Side-chain replacements in an antibody Fv against a DUF3168 protein

The target was a DUF3168 domain-containing protein from Galactobacter valiniphilus: MADPSAIVMAVLQGVPGLTGGVYDGQVPDTIPTTGQGKFVKPYAVLWAGTGDDIPAERDLTRLSAADVLDWRPQVTVVGPSGAVCRDGARAVLAALRNLHVGGGWLIPDADHNRQLSPIPDNTVTPVRMFMPLRFRLVTTQ

The starting binder was an antibody Fv with heavy and light variable domains: VH: EVQLLESGPGLVKPSQTLSLTCTVSGGSISSGSYYWSWIRQHPGKGLEWIGYIYPDGDTNYNPSLKSRVAMSVDTSKNQFSLTLSSVTAADTAVYYCARTTIMTGALDIWGQGTLVTVSS VL: DIQMTQSPSSLSASVGDRVTIACRASQSIYNALNWYQQKPGKAPKLLIYAASTLQSGVPSRFSGSGSGTDFTLTISSVRPEDFATYFCQQVRKHPYTFGQGTKVDIK

The two are predicted to dock like this:
């Protein structure tokens, strides 16, 4: 079974406009900026774990699934403005929604994600805006 | 309503420099939400992406043209410009300026286009 | 460079027909594909971005599908104003590249 995190990373690297890069489990050492330093280049960070199994005996509909992997990755989108950050979030959602990985599907946490607004990080220059998107992968092990 | 309009000479002699300006109205070129792009269309042929410029002057050019292309932005005039040096007949085309949405790469607003003919 | 190949190069259709245009990328571009319509003497107009997302103001008879290397633009019921040339464009990697175009003629 291919590593779900590696597949998600490859898909994120295909999102146009993430010119600041896509990072796995860490923020970039240096804030990626345009050549003049005025704007953050959009980037994304995957925060992933290994996931947990959900025992099949707790699923009263065992006919529908044997086991479910409880993997809940987060993708943090970073941009130079609220507008670009929201556009980045939409692009990441479009790229990852219903992605088939590891024998399952990556499903956005719509209730959490719907409530998000771009959050400023004013501790750095140039300012960066970020949105932490949440997903759940549903698989059978 | 954001509109883009190309301007510049329609006839350029071989070996000279082609120079075009795109004027943006109904919106600001200084917005960090867009790239400002040049595309050309050769007679009877398809579209060729030349490159784009970001409001702070950062550029990305088609490698096939990179040695001859320069772009600039003038935020006080709400304009961005293209130069293409050492032109030949192969550079004859309709030149378009366009606005590019950063996260989709989509050219969502185009100018009307201007024909540039390279001829003796 | 990523090459984009459209098929067919041209087609004829009657008003009301379903029209399908294919676009194939030389390597995976995920969903980083845009579609444009160009009428004679006019600039191209954006129809679809991110493979399947309809641009605001574009009629719902237009739709896009596909991912990876194979993409399709569909016009569910062709109208006289759809007589045009259609281009796909990949935006996965610089330089951004276009397909060679598909001309749709009305019978």

The site combined helical surface with neighboring loops. Heavy Tyr54, Asp56 and Asp58 in CDR-H2 met the target loop running from Thr34 to Phe39. Heavy Met103 in CDR-H3 lay among target Gly17, Leu18, Pro42, Val84, Asp87 and Gly88, while the light chain covered the stretch from target Ala10 to Pro16.

Binder residues are labelled heavy or light and numbered sequentially along each chain. All structures and effects on binding described here came from computation, not from measurements at the bench. Each round altered the working design, the best one found up to that point.

In round 1, heavy Tyr54Asp and light Tyr30Phe left predicted binding about the same. Heavy Tyr54 had rested against target Thr34 and Phe39, whereas aspartate only grazed Thr34. In CDR-L1, phenylalanine kept the tyrosine's contact with target Gly14 but lost Ala10 and Val11. New hydrogen bonds from heavy Asp56 to the backbone of target Gln36 and Lys38 may have offset these losses. The starting Fv remained the working design.

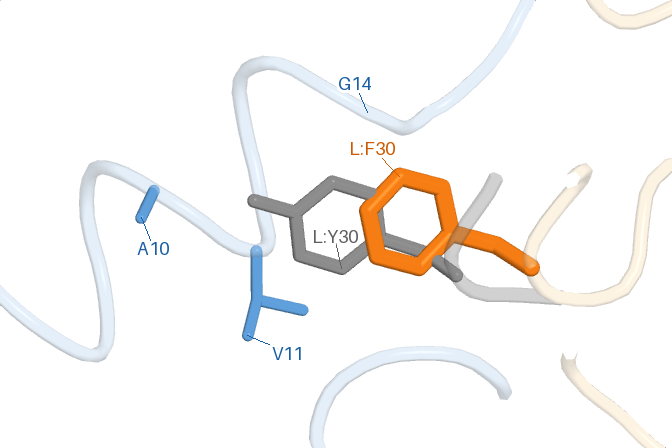
Light Tyr30Phe is shown with the old side chain in gray, the new one in orange, and target Ala10, Val11 and Gly14 in blue. In every panel, a dashed line is a polar contact in that particular model; the text follows the consensus of the predictions, so the two can differ.

Round 2 combined heavy Met103Trp with light Tyr30Gln, and predicted binding was far weaker. The Fv could no longer be placed reliably, so its new contacts were unknown. A rigid indole may have been too bulky for the space that flexible methionine occupied, although the loss of the light-chain aromatic ring could also have mattered. Neither replacement was kept.

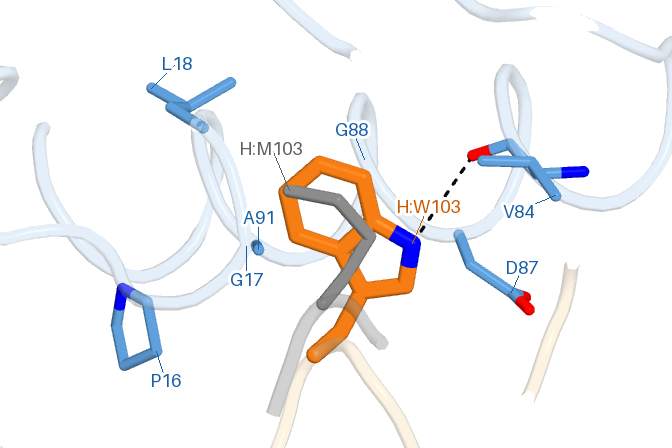
Heavy Met103Trp is shown with target Gly17, Leu18, Val84, Asp87 and their neighbors.

In round 3, heavy Asp58Ser alone was computed to be strongly unfavorable and was discarded. Aspartate had lain against target Thr34, which the shorter serine scarcely reached. Nearby, heavy Asp56 gained a hydrogen bond to the backbone of target Gly35 but lost contact with Lys38. The size of the penalty suggested that the shape or charge of heavy Asp58 helped seat CDR-H2 on this loop.

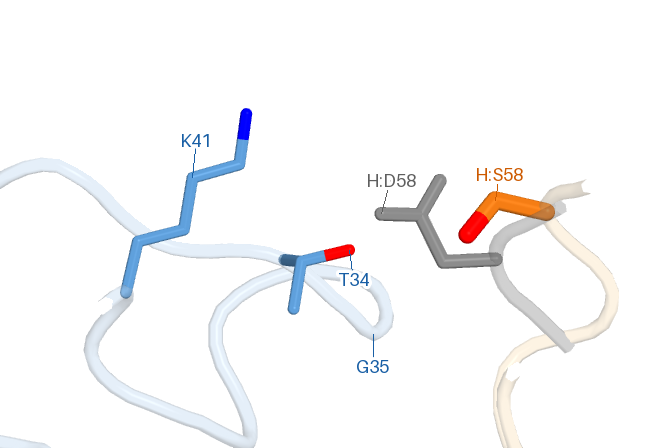
Heavy Asp58Ser appears beside target Thr34, Gly35 and Lys41.

Round 4 introduced light Tyr30Val and light Arg92Leu, and the modelled interface improved. The tyrosine had covered target Ala10, Val11 and Gly14, while the CDR-L3 arginine had touched Gly14 and hydrogen-bonded to the backbone of Gln13. Both new side chains settled instead against target Pro16, whose nonpolar ring is a natural partner for aliphatic groups, and light Val91 lost its contact there.

Across the interface, heavy Ser33 gained a hydrogen bond to target Ser81, heavy Pro55 met target Phe39, and heavy Ile102 met target Val84. The benefit may therefore have involved both chains, and it could not be assigned to either replacement alone. Both entered the working design.

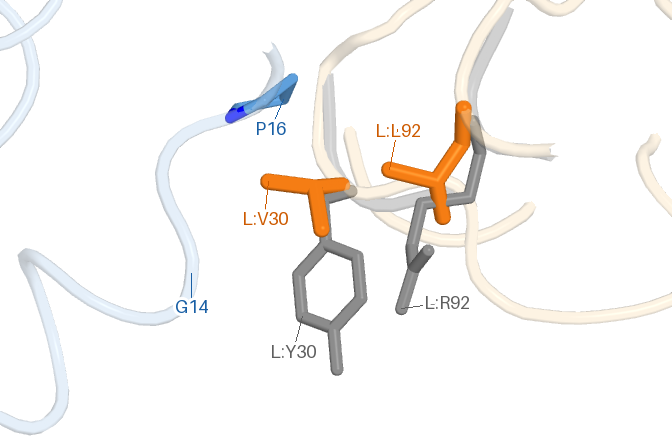
Light Tyr30Val and Arg92Leu are shown with target Gly14 and Pro16, the old binder laid onto the new pose.

Heavy Asp58Gly and light Ala32Lys, in round 5, had a strongly negative predicted effect. No dependable pose emerged, and the pair was dropped. In the working design, heavy Asp58 touched target Thr34 and hydrogen-bonded to the backbone of Gly35, interactions that need a side chain. Lysine, meanwhile, put a long, charged group where a methyl had met target Pro16. Either change could have been responsible.

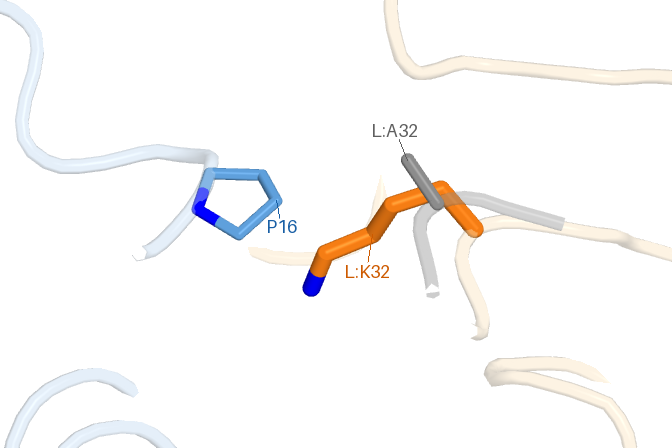
Light Ala32Lys is drawn with target Pro16.

With heavy Asp56Glu and light Leu92Val in round 6, the modelled interface deteriorated sharply. Heavy Asp56 had hydrogen-bonded to target Thr34 and lain against Gln36, Lys38 and Phe39. Glutamate kept that bond and added one to the Lys38 backbone, but it lost Phe39, as did heavy Tyr54 and Pro55. Light Val92 touched target Gly14 in place of Pro16, and light Val30 also left Pro16. A new salt bridge between heavy Asp58 and target Lys41 apparently could not repay the lost nonpolar packing, and the working design stood.

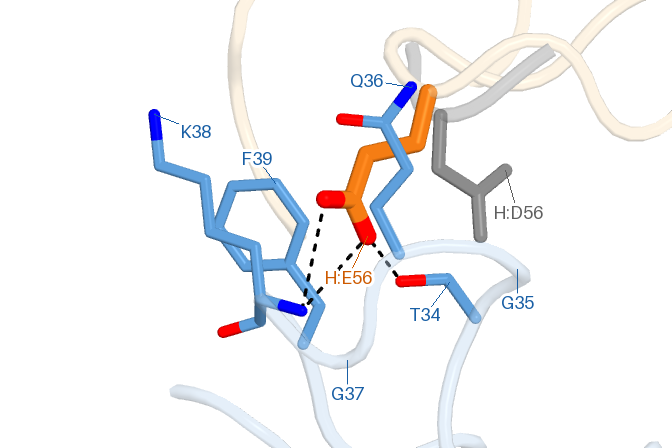
Heavy Asp56Glu is shown with target Thr34 through Phe39, the old binder laid onto the new pose.

Round 7 paired heavy Asp58Thr with light Leu92Tyr and was predicted to impair binding severely. Threonine only brushed target Thr34 and lacked the aspartate's bond to Gly35. Tyrosine lay on target Gly14 instead of Pro16, from which light Val30 again withdrew. The variant thus seemed to loosen two separate parts of the site, and it was set aside.

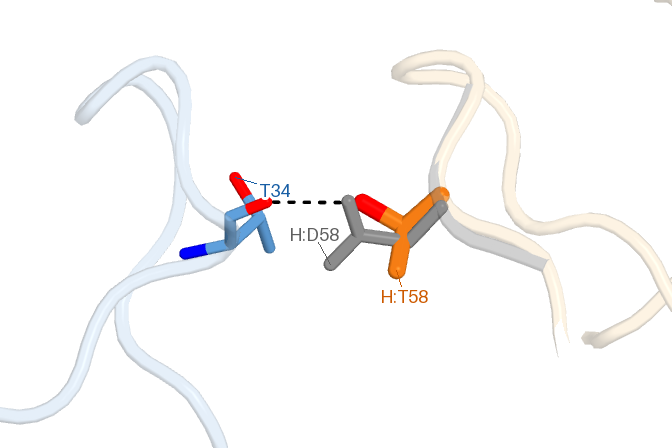
Heavy Asp58Thr is shown with target Thr34, the old binder superimposed on the new pose.

In round 8, heavy Gly32Glu in CDR-H1 made predicted binding weaker. Glycine had only skirted target Phe39, Pro80, Ser81 and Val84, and glutamate made fuller contact with Phe39 and Ser81. However, heavy Ser33 lost its bond to target Ser81, heavy Tyr54 left Phe39, and heavy Ile102 left Val84. These losses appeared to outweigh the gains, which included heavy Met103 on target Val84 and light Val30 and Leu92 on target Gly14. The working design was unchanged.

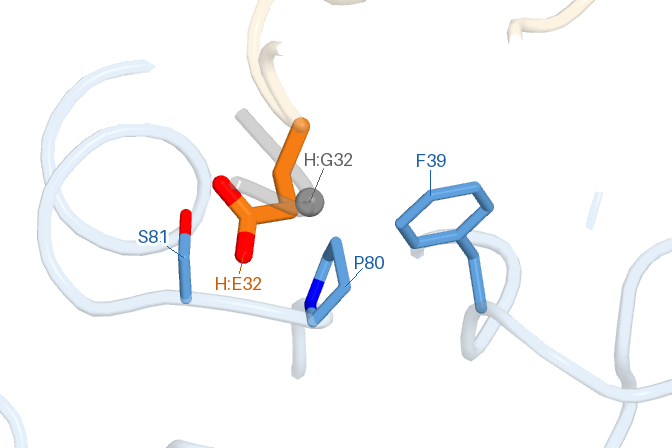
Heavy Gly32Glu appears with target Phe39, Pro80 and Ser81.

Round 9 brought heavy Ser33Tyr and heavy Tyr54Asn, which together were computed to be highly unfavorable. The small serine that had bonded to target Ser81 became a large ring, while the ring against target Thr34 and Phe39 became a small amide. With no trustworthy pose, the cause remained unclear, although the tolerance of aspartate at heavy position 54 in round 1 cast some suspicion on crowding by heavy Tyr33. Both were discarded.

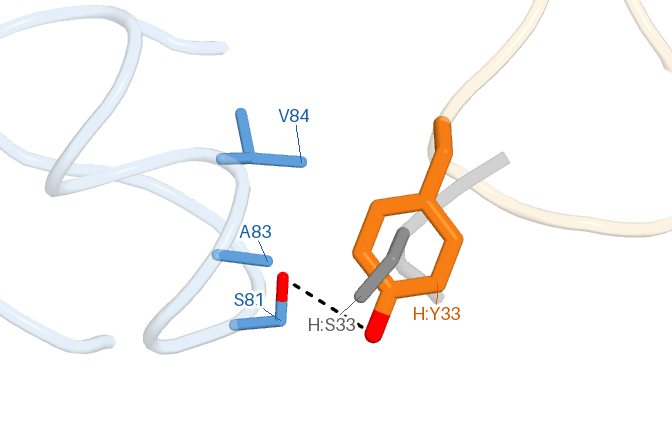
Heavy Ser33Tyr is drawn with target Ser81, Ala83 and Val84.

In round 10, heavy Asp56Tyr and heavy Asp58Asn gave much weaker predicted binding and were not retained. The pair removed both carboxylates that had hydrogen-bonded to the target loop at Thr34 and Gly35. That loss was a plausible cause, but the complex was too uncertain for its contacts to be read.

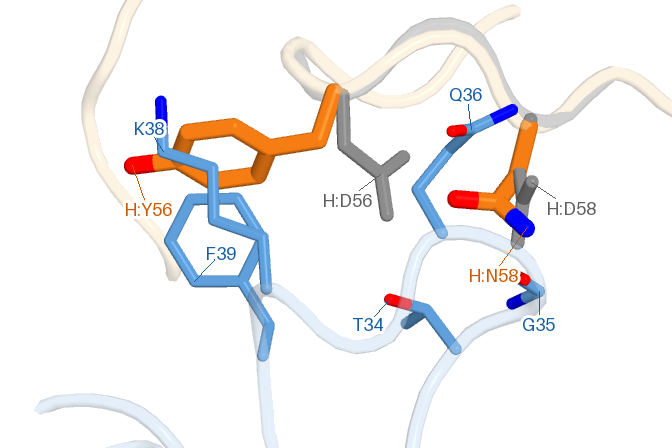
Heavy Asp56Tyr and Asp58Asn are shown with target Thr34, Gly35, Gln36, Lys38 and Phe39, the variant laid onto the earlier pose.

The predicted effect of heavy Asp56Arg, alone in round 11, was strongly negative. No reliable binding arrangement was found. A long, positive side chain probably fitted poorly where a short, negative one had bonded to target Thr34 beside Lys38. Aspartate stayed.

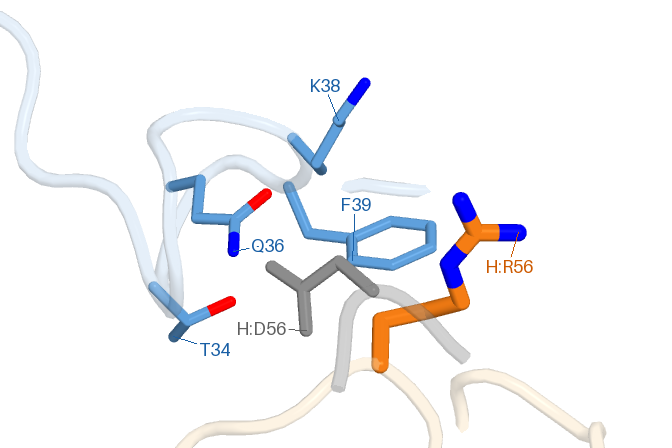
Heavy Asp56Arg appears with target Thr34, Gln36, Lys38 and Phe39.

Round 12 combined heavy Asp56Gly and heavy Ile102Val, and the modelled interface deteriorated greatly. Glycine made only glancing contact with target Gly35 and Gln36, and heavy Asp58 took over hydrogen bonding to Thr34. In CDR-H3, valine gave up the isoleucine's contact with target Val84 and just reached Gly17. Both replacements removed packing surface, which the substitute bond seemingly could not make up for, and neither was kept.

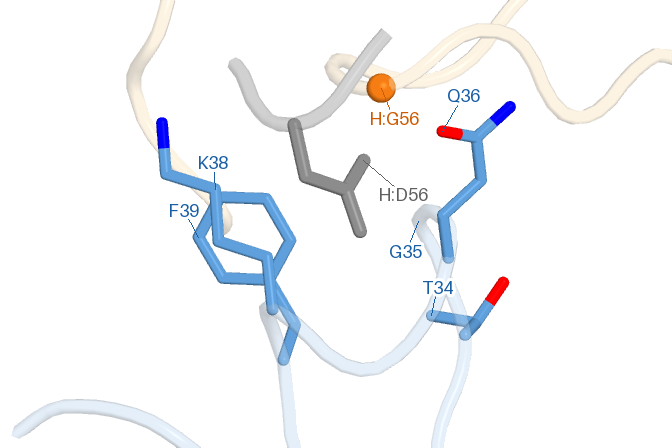
Heavy Asp56Gly is shown with target Thr34, Gly35, Gln36, Lys38 and Phe39.

In round 13, heavy Asp56Asn was predicted to impair binding greatly and was rejected. The Fv's position on the target became uncertain. Asparagine is nearly the size of aspartate, but it is neutral and exchanges an acceptor oxygen for a donor group. This isolated change suggested that the carboxylate itself mattered, perhaps through its bond to target Thr34 and its nearness to positively charged Lys38.

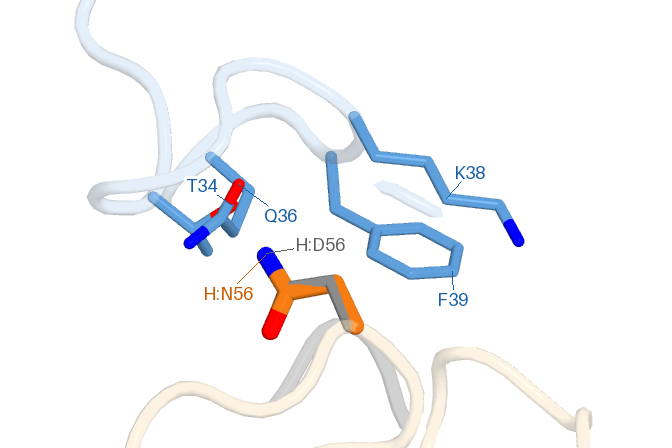
Heavy Asp56Asn is shown with target Thr34, Gln36, Lys38 and Phe39, the variant laid onto the earlier pose.

Heavy Ser30Pro and heavy Asp56Gln, in round 14, were computed to be very unfavorable. The prediction did not settle on a credible complex. Heavy Ser30 had been only marginally in touch with target Phe39, though proline could have constrained CDR-H1. Glutamine both lengthened heavy residue 56 and removed its charge, making it the likelier cause in view of earlier rounds. The pair was dropped.

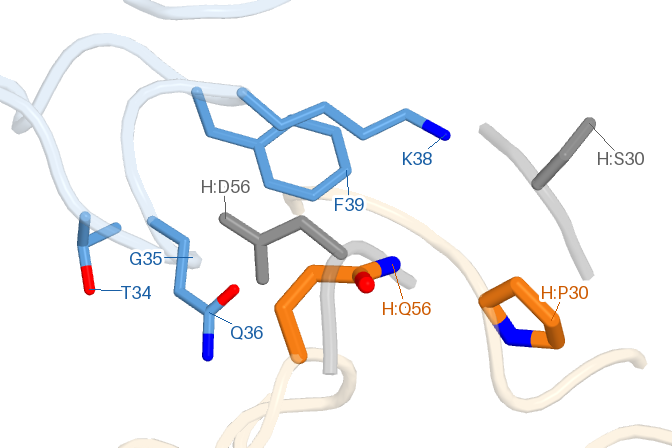
Heavy Asp56Gln and Ser30Pro appear with target Thr34, Gly35, Gln36, Lys38 and Phe39.

In round 15, heavy Pro55Leu made predicted binding stronger. Both residues lay against target Phe39, but leucine offers a more adaptable nonpolar surface and frees the backbone from proline's ring. The pose shifted: heavy Ser33 moved its hydrogen bond from target Ser81 to Asp87, light Val30 reached target Gly14, and light Val91 regained target Pro16. Heavy Ile102 and Met103 lost target Val84 and Leu18, respectively. The gain may have come as much from this reseating as from local packing. Heavy Leu55 joined the working design.

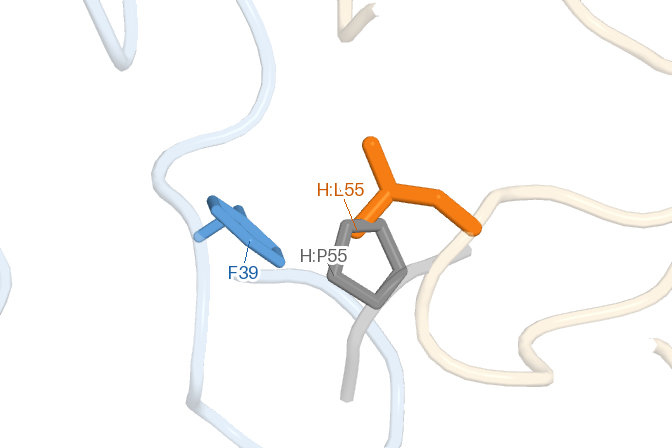
Heavy Pro55Leu is drawn with target Phe39.

Round 16 joined heavy Gly32Glu to light Asn31Phe, and the predicted effect was positive. Light Asn31 had hardly reached target Gly14, whereas phenylalanine spread over Val11, Gly14, Val15 and Ala95, a nonpolar patch suited to an aromatic ring. Heavy Glu32 met target Phe39 and Ser81, where glycine had merely grazed Val84. Heavy Met103 added contacts with target Val15 and Ala91 and a backbone-to-backbone hydrogen bond with Gly17, while heavy Ser33 lost its bond to target Asp87.

Because the same glutamate had been unfavorable in round 8, phenylalanine was the tempting explanation. The pose had since shifted, however, and no variant separated the two in this setting. Both were carried forward.

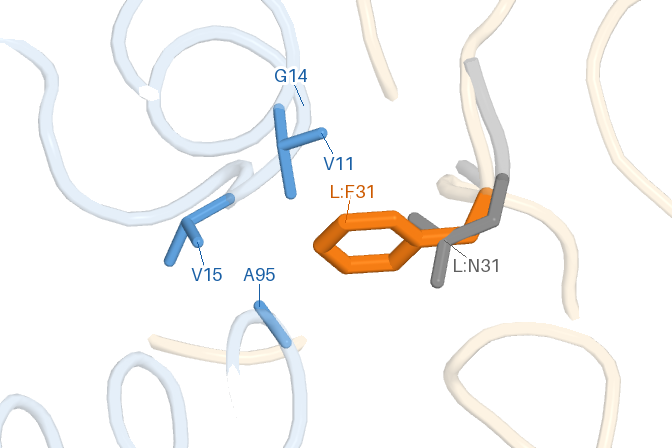
Light Asn31Phe is shown with target Val11, Gly14, Val15 and Ala95.

With light Ala32Leu in round 17, predicted binding became far weaker. Leucine pressed against target Gly14 and Pro16, which alanine had only brushed, but heavy Met103 lost target Val15, Ala91 and the backbone bond to Gly17. The added bulk probably held CDR-H3 away from the target, so that a local gain cost more elsewhere. Alanine was retained.

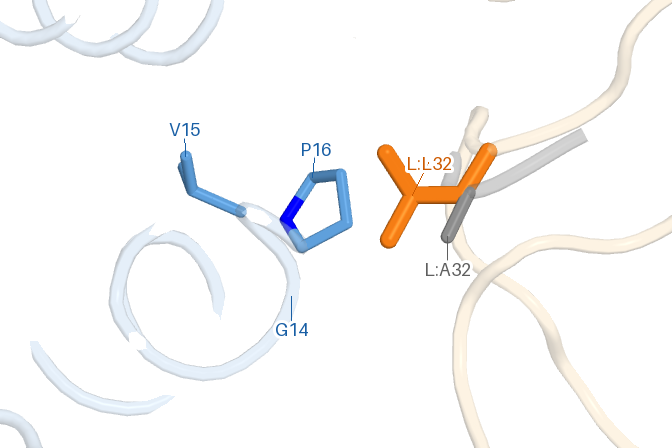
Light Ala32Leu appears with target Gly14, Val15 and Pro16.

The best design overall was that of round 16, carrying heavy Gly32Glu and Pro55Leu with light Tyr30Val, Asn31Phe and Arg92Leu. Its interface was modelled with confidence, and its predicted binding was far stronger than that of the starting Fv.

Its sequence was: VH: EVQLLESGPGLVKPSQTLSLTCTVSGGSISSESYYWSWIRQHPGKGLEWIGYIYLDGDTNYNPSLKSRVAMSVDTSKNQFSLTLSSVTAADTAVYYCARTTIMTGALDIWGQGTLVTVSS VL: DIQMTQSPSSLSASVGDRVTIACRASQSIVFALNWYQQKPGKAPKLLIYAASTLQSGVPSRFSGSGSGTDFTLTISSVRPEDFATYFCQQVLKHPYTFGQGTKVDIK

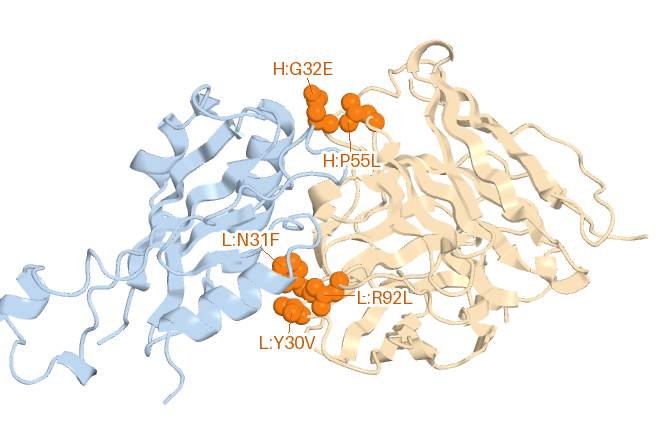
The whole final complex is shown with the target in pale blue, the binder in pale orange, and side chains that differ from the start as orange spheres.

Against the target loop from Thr34 to Phe39, the predictions favored short carboxylates at heavy positions 56 and 58, with leucine at heavy 55 on target Phe39. Heavy Tyr54 also lay there but seemed less essential, and the separate value of heavy Glu32 remained unresolved. Flexible heavy Met103 carried the contact around target Gly17 and the helix bearing Asp87 to Ala91, although its only alternative was tested in a pair. On the light chain, the favored combination was nonpolar: Val30, Val91 and Leu92 around target Gly14 and Pro16, and aromatic light Phe31 over target Val11, Val15 and Ala95.

The predictions argued against replacing either CDR-H2 contact aspartate, even conservatively, and against enlarging light Ala32. With less certainty, because the replacements were paired, they also disfavored large rings at heavy 33 and 103, and valine or tyrosine at light 92. An added contact was worth having only when the rest of the modelled interface could accommodate it.